User: The target is serine acetyltransferase from Halomonas, possibly a single domain of it: MRFGVYVGPRSVLGAGVHFSHPTSVVIGDRLVLGERCRLYQQVTLAGAPEGEKAFPRLGNDVVVYPGAKVIGEGRVGNNVVIGANAVVNRAFGDNVVLAGVPARIVKRLDAGSESAAT

The starting design is a 67-residue minibinder: SYEELLRRLREVIGDEEARELAALFLRYMEREPEQGRHLFEATVEGLKGASPAMKRKIVANTRAALQ

How does it sit?

Advisor: The structures and binding outcomes here are all predictions from modeled complexes, not measurements. The binder mainly uses helices 3 and 4. Helix 3 runs from the target's Arg38 and Tyr65 across the strands carrying Val81, Val97, Arg104, Val106 and Lys107. Helix 4 lies along target loops bearing Tyr40, Tyr65, Pro66 and Asn85. Outside these helices, binder Tyr28 hydrogen-bonds to target Tyr40, and binder Glu32 forms a salt bridge with target Arg38.

User: Take this as the template, meaning the best design so far, which each replacement is made on and compared with. Binder Leu39, in helix 3, rests against target Tyr65. Is predicted binding preserved, improved, or reduced following L39I?

Advisor: Greatly reduced. No reliable pose emerges. Isoleucine is just as hydrophobic but branches nearer the backbone, so the fit against the ring probably depends on leucine's shape.

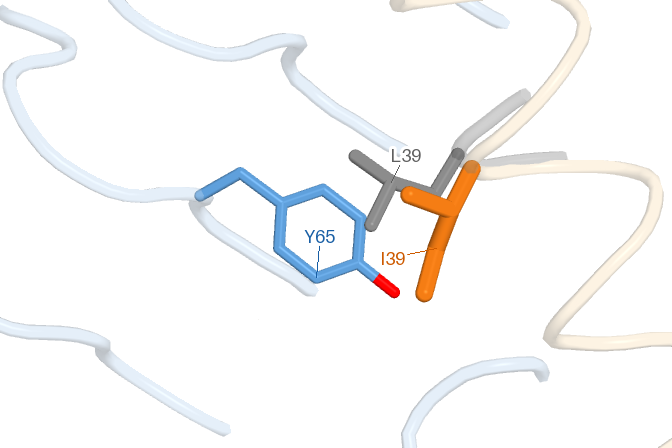
L39I beside target Tyr65, with the old side chain gray, the new one orange and target residues blue. Dashes in these pictures mark polar contacts in a single prediction; a bond that most other predictions lack is treated as absent in the text.

User: Binder Glu45, in helix 3, makes a salt bridge and a backbone hydrogen bond with target Arg104 and touches Val106. Tell me if E45R compromises binding.

Advisor: Yes, predicted binding is severely compromised, and the binder's placement becomes uncertain. The replacement likely turns a well-placed attraction to Arg104 into repulsion.

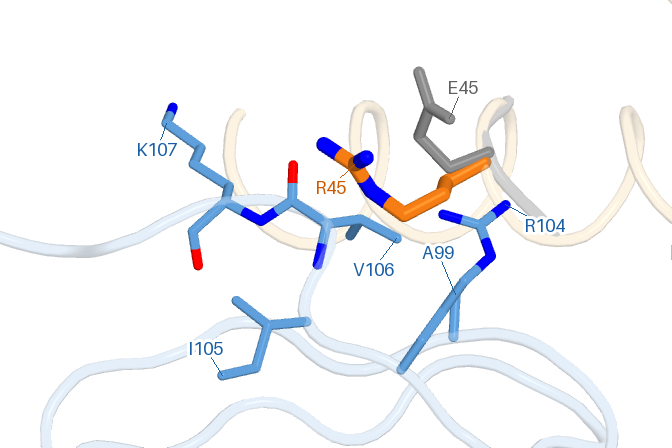
E45R laid onto the earlier design's pose, near target Arg104, Val106 and Lys107.

User: Binder Gln35, in helix 3, hydrogen-bonds to target Arg38. How does Q35R alter the interaction?

Advisor: The predicted interaction is greatly enhanced, and this design becomes the template. Arg35 lies against target Arg38 and hydrogen-bonds to Tyr40. Like charges usually repel, but arginines can stack their flat ends, which may help here.

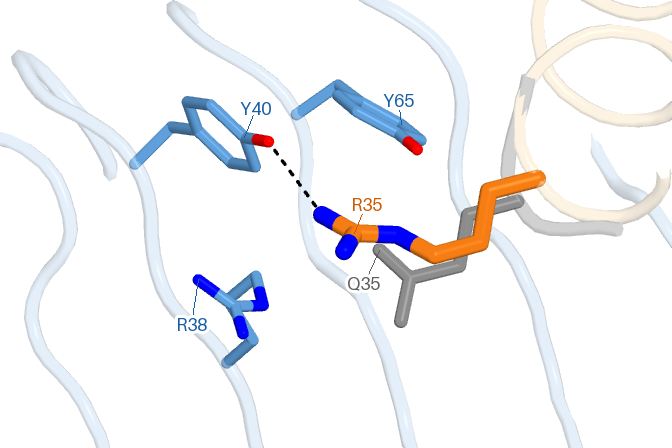
Q35R with target Arg38, Tyr40 and Tyr65.

User: Binder Ala65, in helix 4, nestles among target Tyr40, Tyr65 and Pro66. Is A65N predicted to be the better binder?

Advisor: No, predicted far worse, with no dependable pose. A methyl group suits this cluster of rings, and a larger, polar amide probably crowds it.

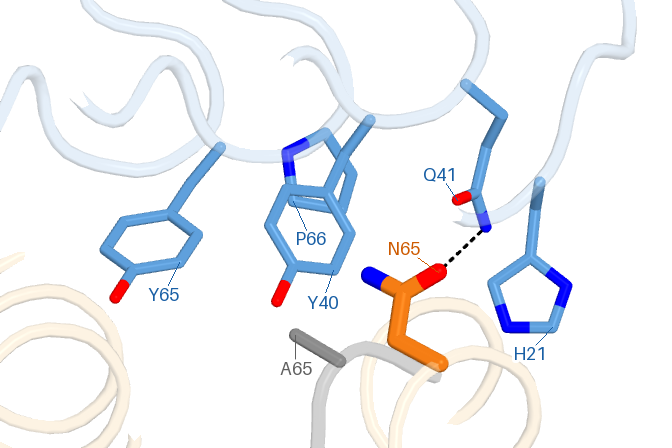
A65N among target Tyr40, Tyr65 and Pro66.

User: Binder Met54, in helix 4, leans on target Asn85. Does M54Q preserve, improve, or reduce binding?

Advisor: It sharply reduces predicted binding. Gln54 only grazes target Val101 and no longer sits on Asn85. Glutamine is similar in length, so methionine's nonpolar surface may be what counts.

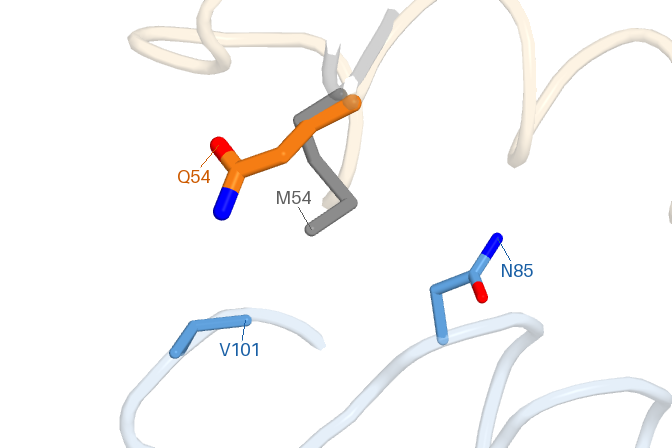
M54Q near target Asn85 and Val101.

User: Back to binder Glu45, paired with target Arg104. Does E45S compromise binding?

Advisor: Yes, badly, in the prediction, and the binder finds no clear seat. Serine adds no repulsion, which suggests that losing glutamate's charge and reach is damaging enough.

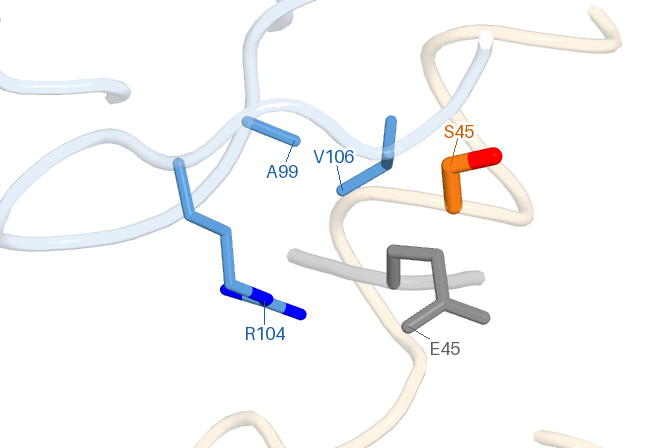
E45S near target Ala99, Arg104 and Val106.

User: Binder Lys57, in helix 4, just brushes target Asn85. State how K57R alters the interaction.

Advisor: The predicted interaction is greatly diminished, and the pose is uncertain. The charge is unchanged, and so light a contact does not explain the loss.

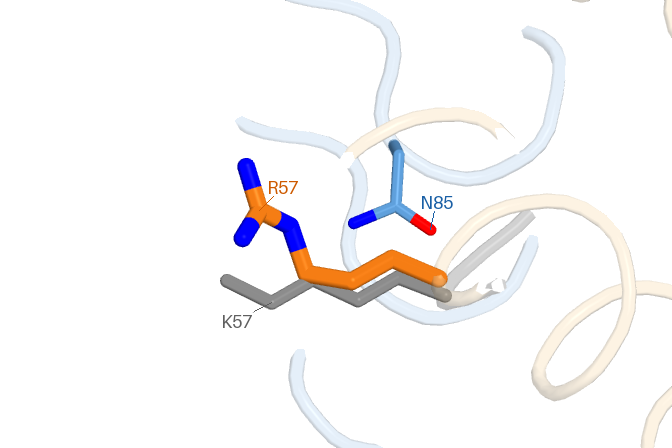
K57R beside target Asn85.

User: Again at binder Met54, against target Asn85, is M54S predicted to bind better?

Advisor: No, predicted worse. Ser54 keeps no lasting contact with the target. Like glutamine, it probably fails to supply methionine's nonpolar cover.

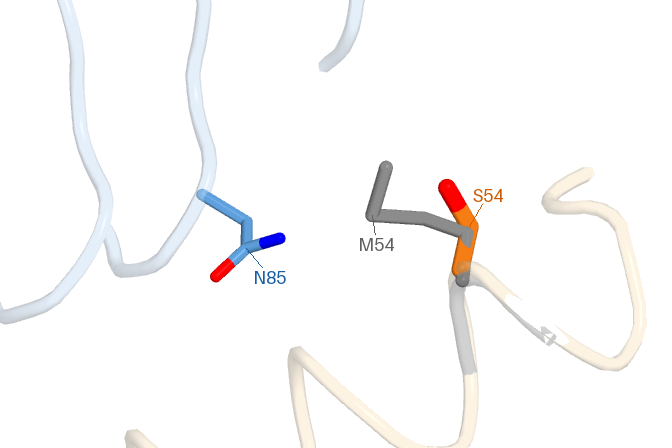
M54S near target Asn85.

User: Binder Glu11, in helix 1, has no regular contact with the target. Is binding preserved, improved, or reduced following E11S?

Advisor: Improved, by prediction, so the template now carries E11S/Q35R. Ser11 also stays off the target, leaving the gain unexplained by contacts.

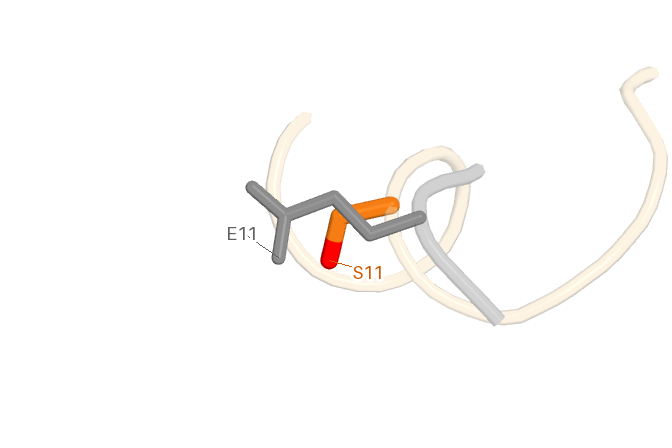
E11S, with no target residue close enough to be drawn.

User: In this template, binder Arg35 sits near target Arg38, with no steady hydrogen bond to Tyr40. Tell me if reverting it with R35Q compromises binding.

Advisor: Yes, predicted binding falls steeply. Gln35 hydrogen-bonds to target Tyr65, but that apparently cannot substitute for arginine, which is favored with or without E11S.

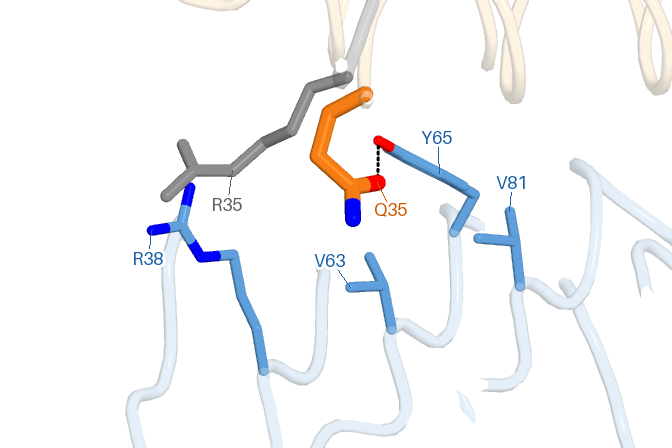
R35Q with target Arg38 and Tyr65.

User: Binder Gly46, in helix 3, lightly touches target Ala99 and Gly100. How does G46H alter the interaction?

Advisor: The predicted interaction is diminished. His46 hydrogen-bonds to the backbone of target Ala84 and presses against Asn85 and Gly100, but binder Met54 and Ile58 both lose Asn85. The ring seems to gain its contacts by displacing helix 4.

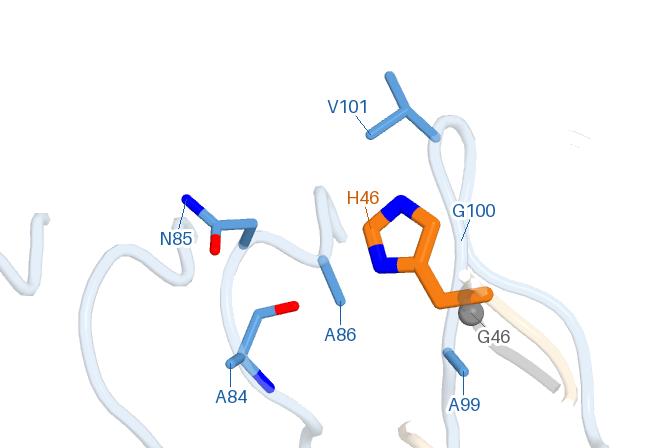
G46H with target Ala84, Asn85, Ala99 and Gly100.

User: Returning to binder Leu39, on target Tyr65, is L39V predicted to be the better binder?

Advisor: No, predicted much worse, without a trustworthy pose. Valine branches early like isoleucine and is shorter, so it probably meets the ring poorly.

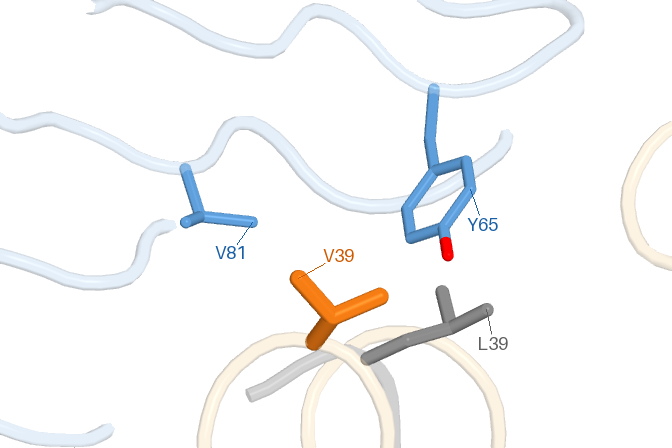
L39V near target Tyr65 and Val81.

User: Binder His38, in helix 3, lies against target Val81 and Leu109 in the template. Is binding preserved, improved, or reduced following H38N?

Advisor: Predicted binding is improved, and the template becomes E11S/Q35R/H38N. Asn38 contacts target Val97 and hydrogen-bonds to Lys107. The compact amide may suit the edge of this hydrophobic patch, where a polar partner is within reach.

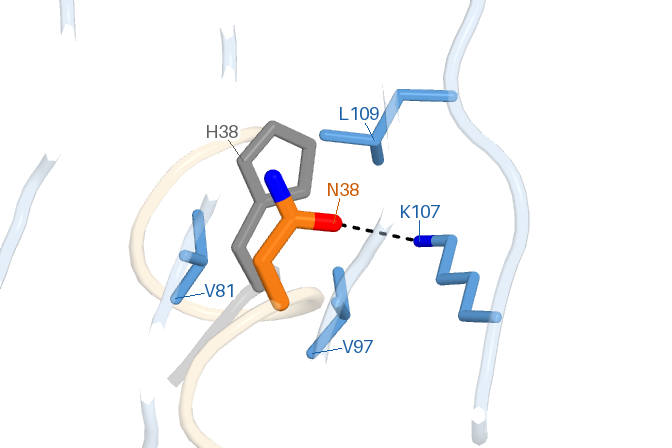
H38N with target Val81, Val97, Lys107 and Leu109.

User: Binder Asn61, in helix 4, rests on target Pro66 and hydrogen-bonds to both its backbone and Asn85. Does N61S compromise binding?

Advisor: Yes, predicted binding is compromised. Ser61 still touches Pro66 and bonds to Asn85, but the Pro66 backbone bond is gone. Binder Lys57 gains a backbone hydrogen bond with Asn85, while Ile58 loses its contact there. Serine seems too short to bridge both loops.

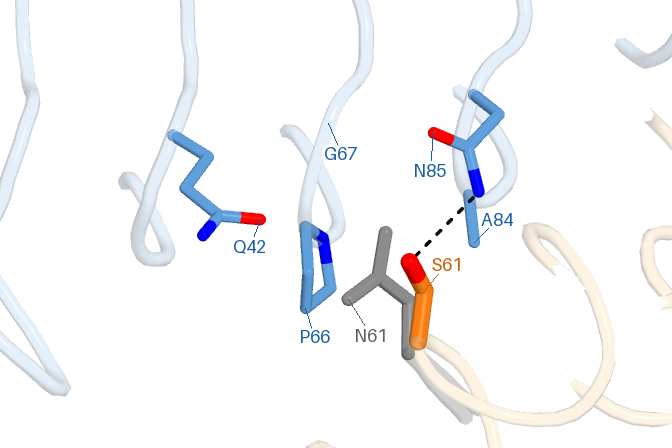
N61S with target Pro66, Ala84 and Asn85.

User: At the same bridging Asn61, state how N61E alters the interaction.

Advisor: It is greatly diminished in the prediction. Glu61 touches target Pro66 and Asn85 but hydrogen-bonds to neither, and binder Ile58 again loses Asn85. Glutamate is longer and lacks a side-chain donor, so asparagine's length and amide probably both matter.

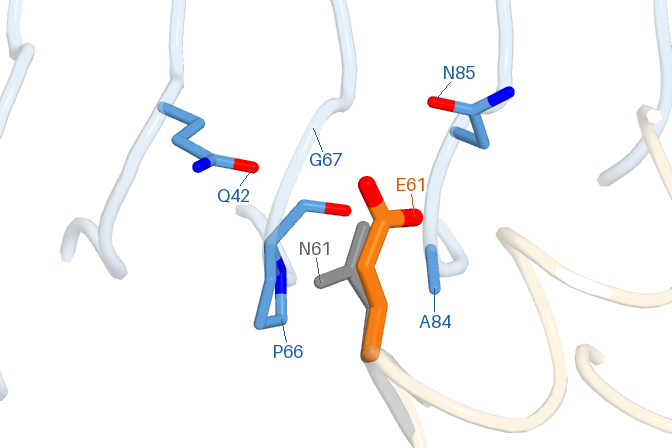
N61E with target Pro66, Ala84 and Asn85.

User: Binder Arg35 remains close to the like-charged target Arg38. Is R35D predicted to bind better?

Advisor: No, predicted far worse. Asp35 does form a salt bridge with target Arg38, but binder Asn38 loses Val97 and Lys107, and binder Glu45 loses its salt bridge to Arg104. The short side chain may pull helix 3 out of position to make that one pairing.

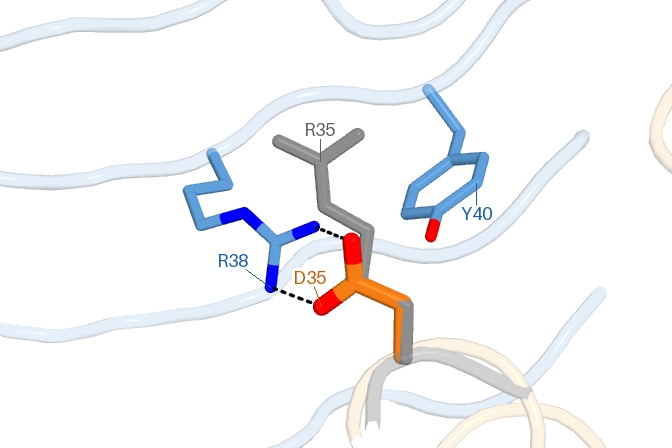
R35D near target Arg38 and Tyr40, with the old binder laid onto the new pose.

User: For binder Leu39, against target Tyr65, does L39M preserve, improve, or reduce binding?

Advisor: It strongly reduces predicted binding, although Met39 still lies on Tyr65. With isoleucine and valine also faring poorly, the site appears to need leucine's particular shape as well as a hydrophobic side chain.

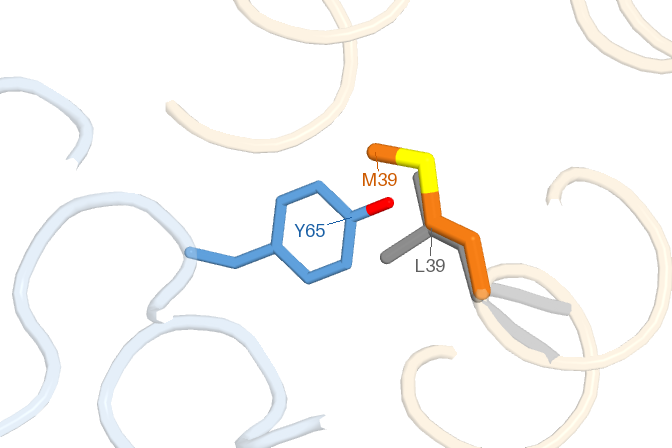
L39M beside target Tyr65.

User: Binder Ile58, in helix 4, sits against target Asn85. Tell me if I58M compromises binding.

Advisor: Yes, predicted binding is heavily compromised. Met58 keeps the Asn85 contact, and binder Arg35 gains a hydrogen bond to the backbone of target Ala117. Those contacts don't explain the drop, though isoleucine's stiffer side chain may hold the helices in place better.

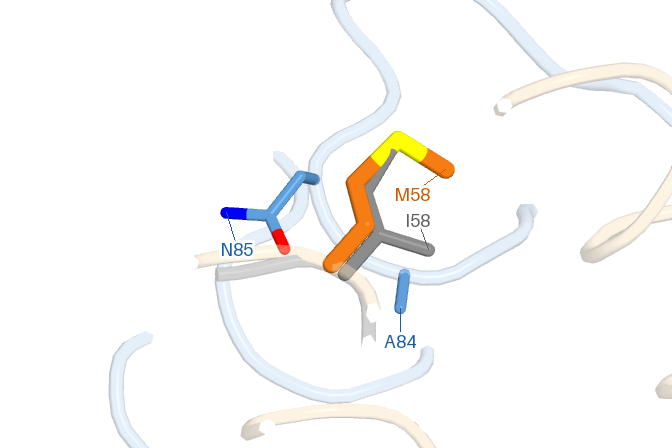
I58M near target Ala84 and Asn85.

User: Binder Glu45 holds target Arg104 and touches Val106. How does E45D alter the interaction?

Advisor: The predicted interaction is greatly diminished, with no convincing pose. Aspartate keeps the charge but is one carbon shorter, suggesting that the acid must also reach far enough.

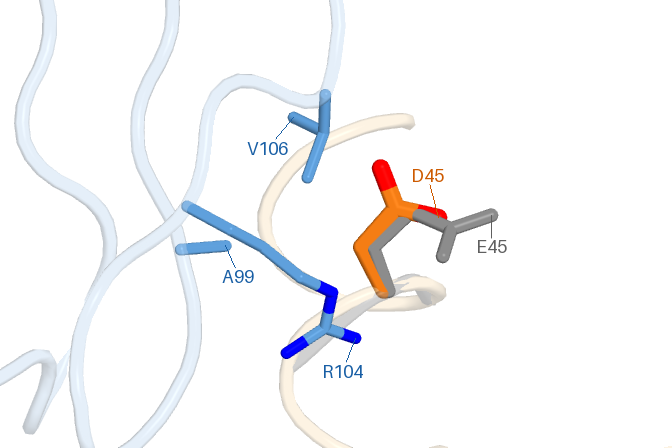
E45D laid onto the earlier design's pose, near target Ala99, Arg104 and Val106.

User: Which design is best overall?

Advisor: The one carrying E11S/Q35R/H38N, which has a confidently modeled interface and is predicted to bind far better than the start: SYEELLRRLRSVIGDEEARELAALFLRYMEREPERGRNLFEATVEGLKGASPAMKRKIVANTRAALQ

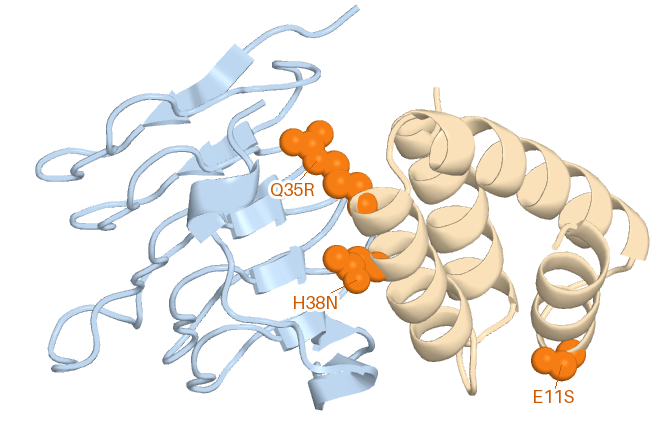
The whole final complex, with the target pale blue, the binder pale orange and the side chains that differ from the start as orange spheres.

User: What does this target want from a binder?

Advisor: On helix 3, the predictions favor arginine at 35 beside target Arg38, despite the like charge, and asparagine at 38 to meet Val97 and Lys107. They favor leucine at 39 against target Tyr65, and glutamate at 45, with both the charge and the length to engage Arg104. Binder Glu41 also touches target Lys107, but its role is untested.

On helix 4, they favor nonpolar methionine at 54 and isoleucine at 58 over target Asn85, asparagine at 61 to bridge Pro66 and Asn85, and a small alanine at 65 among the target's Tyr40, Tyr65 and Pro66. Lysine is preferred to arginine at 57 and, away from the interface, serine to glutamate at 11, both for unclear reasons.

They disfavor added bulk at binder positions 46 and 65, polar replacements at 54, and an aspartate at 35 that gains one salt bridge while other contacts fall away. Even similar side chains at 39, 45, 57 and 58 are predicted to bind much worse, so exact shape and reach appear to matter as much as chemical class.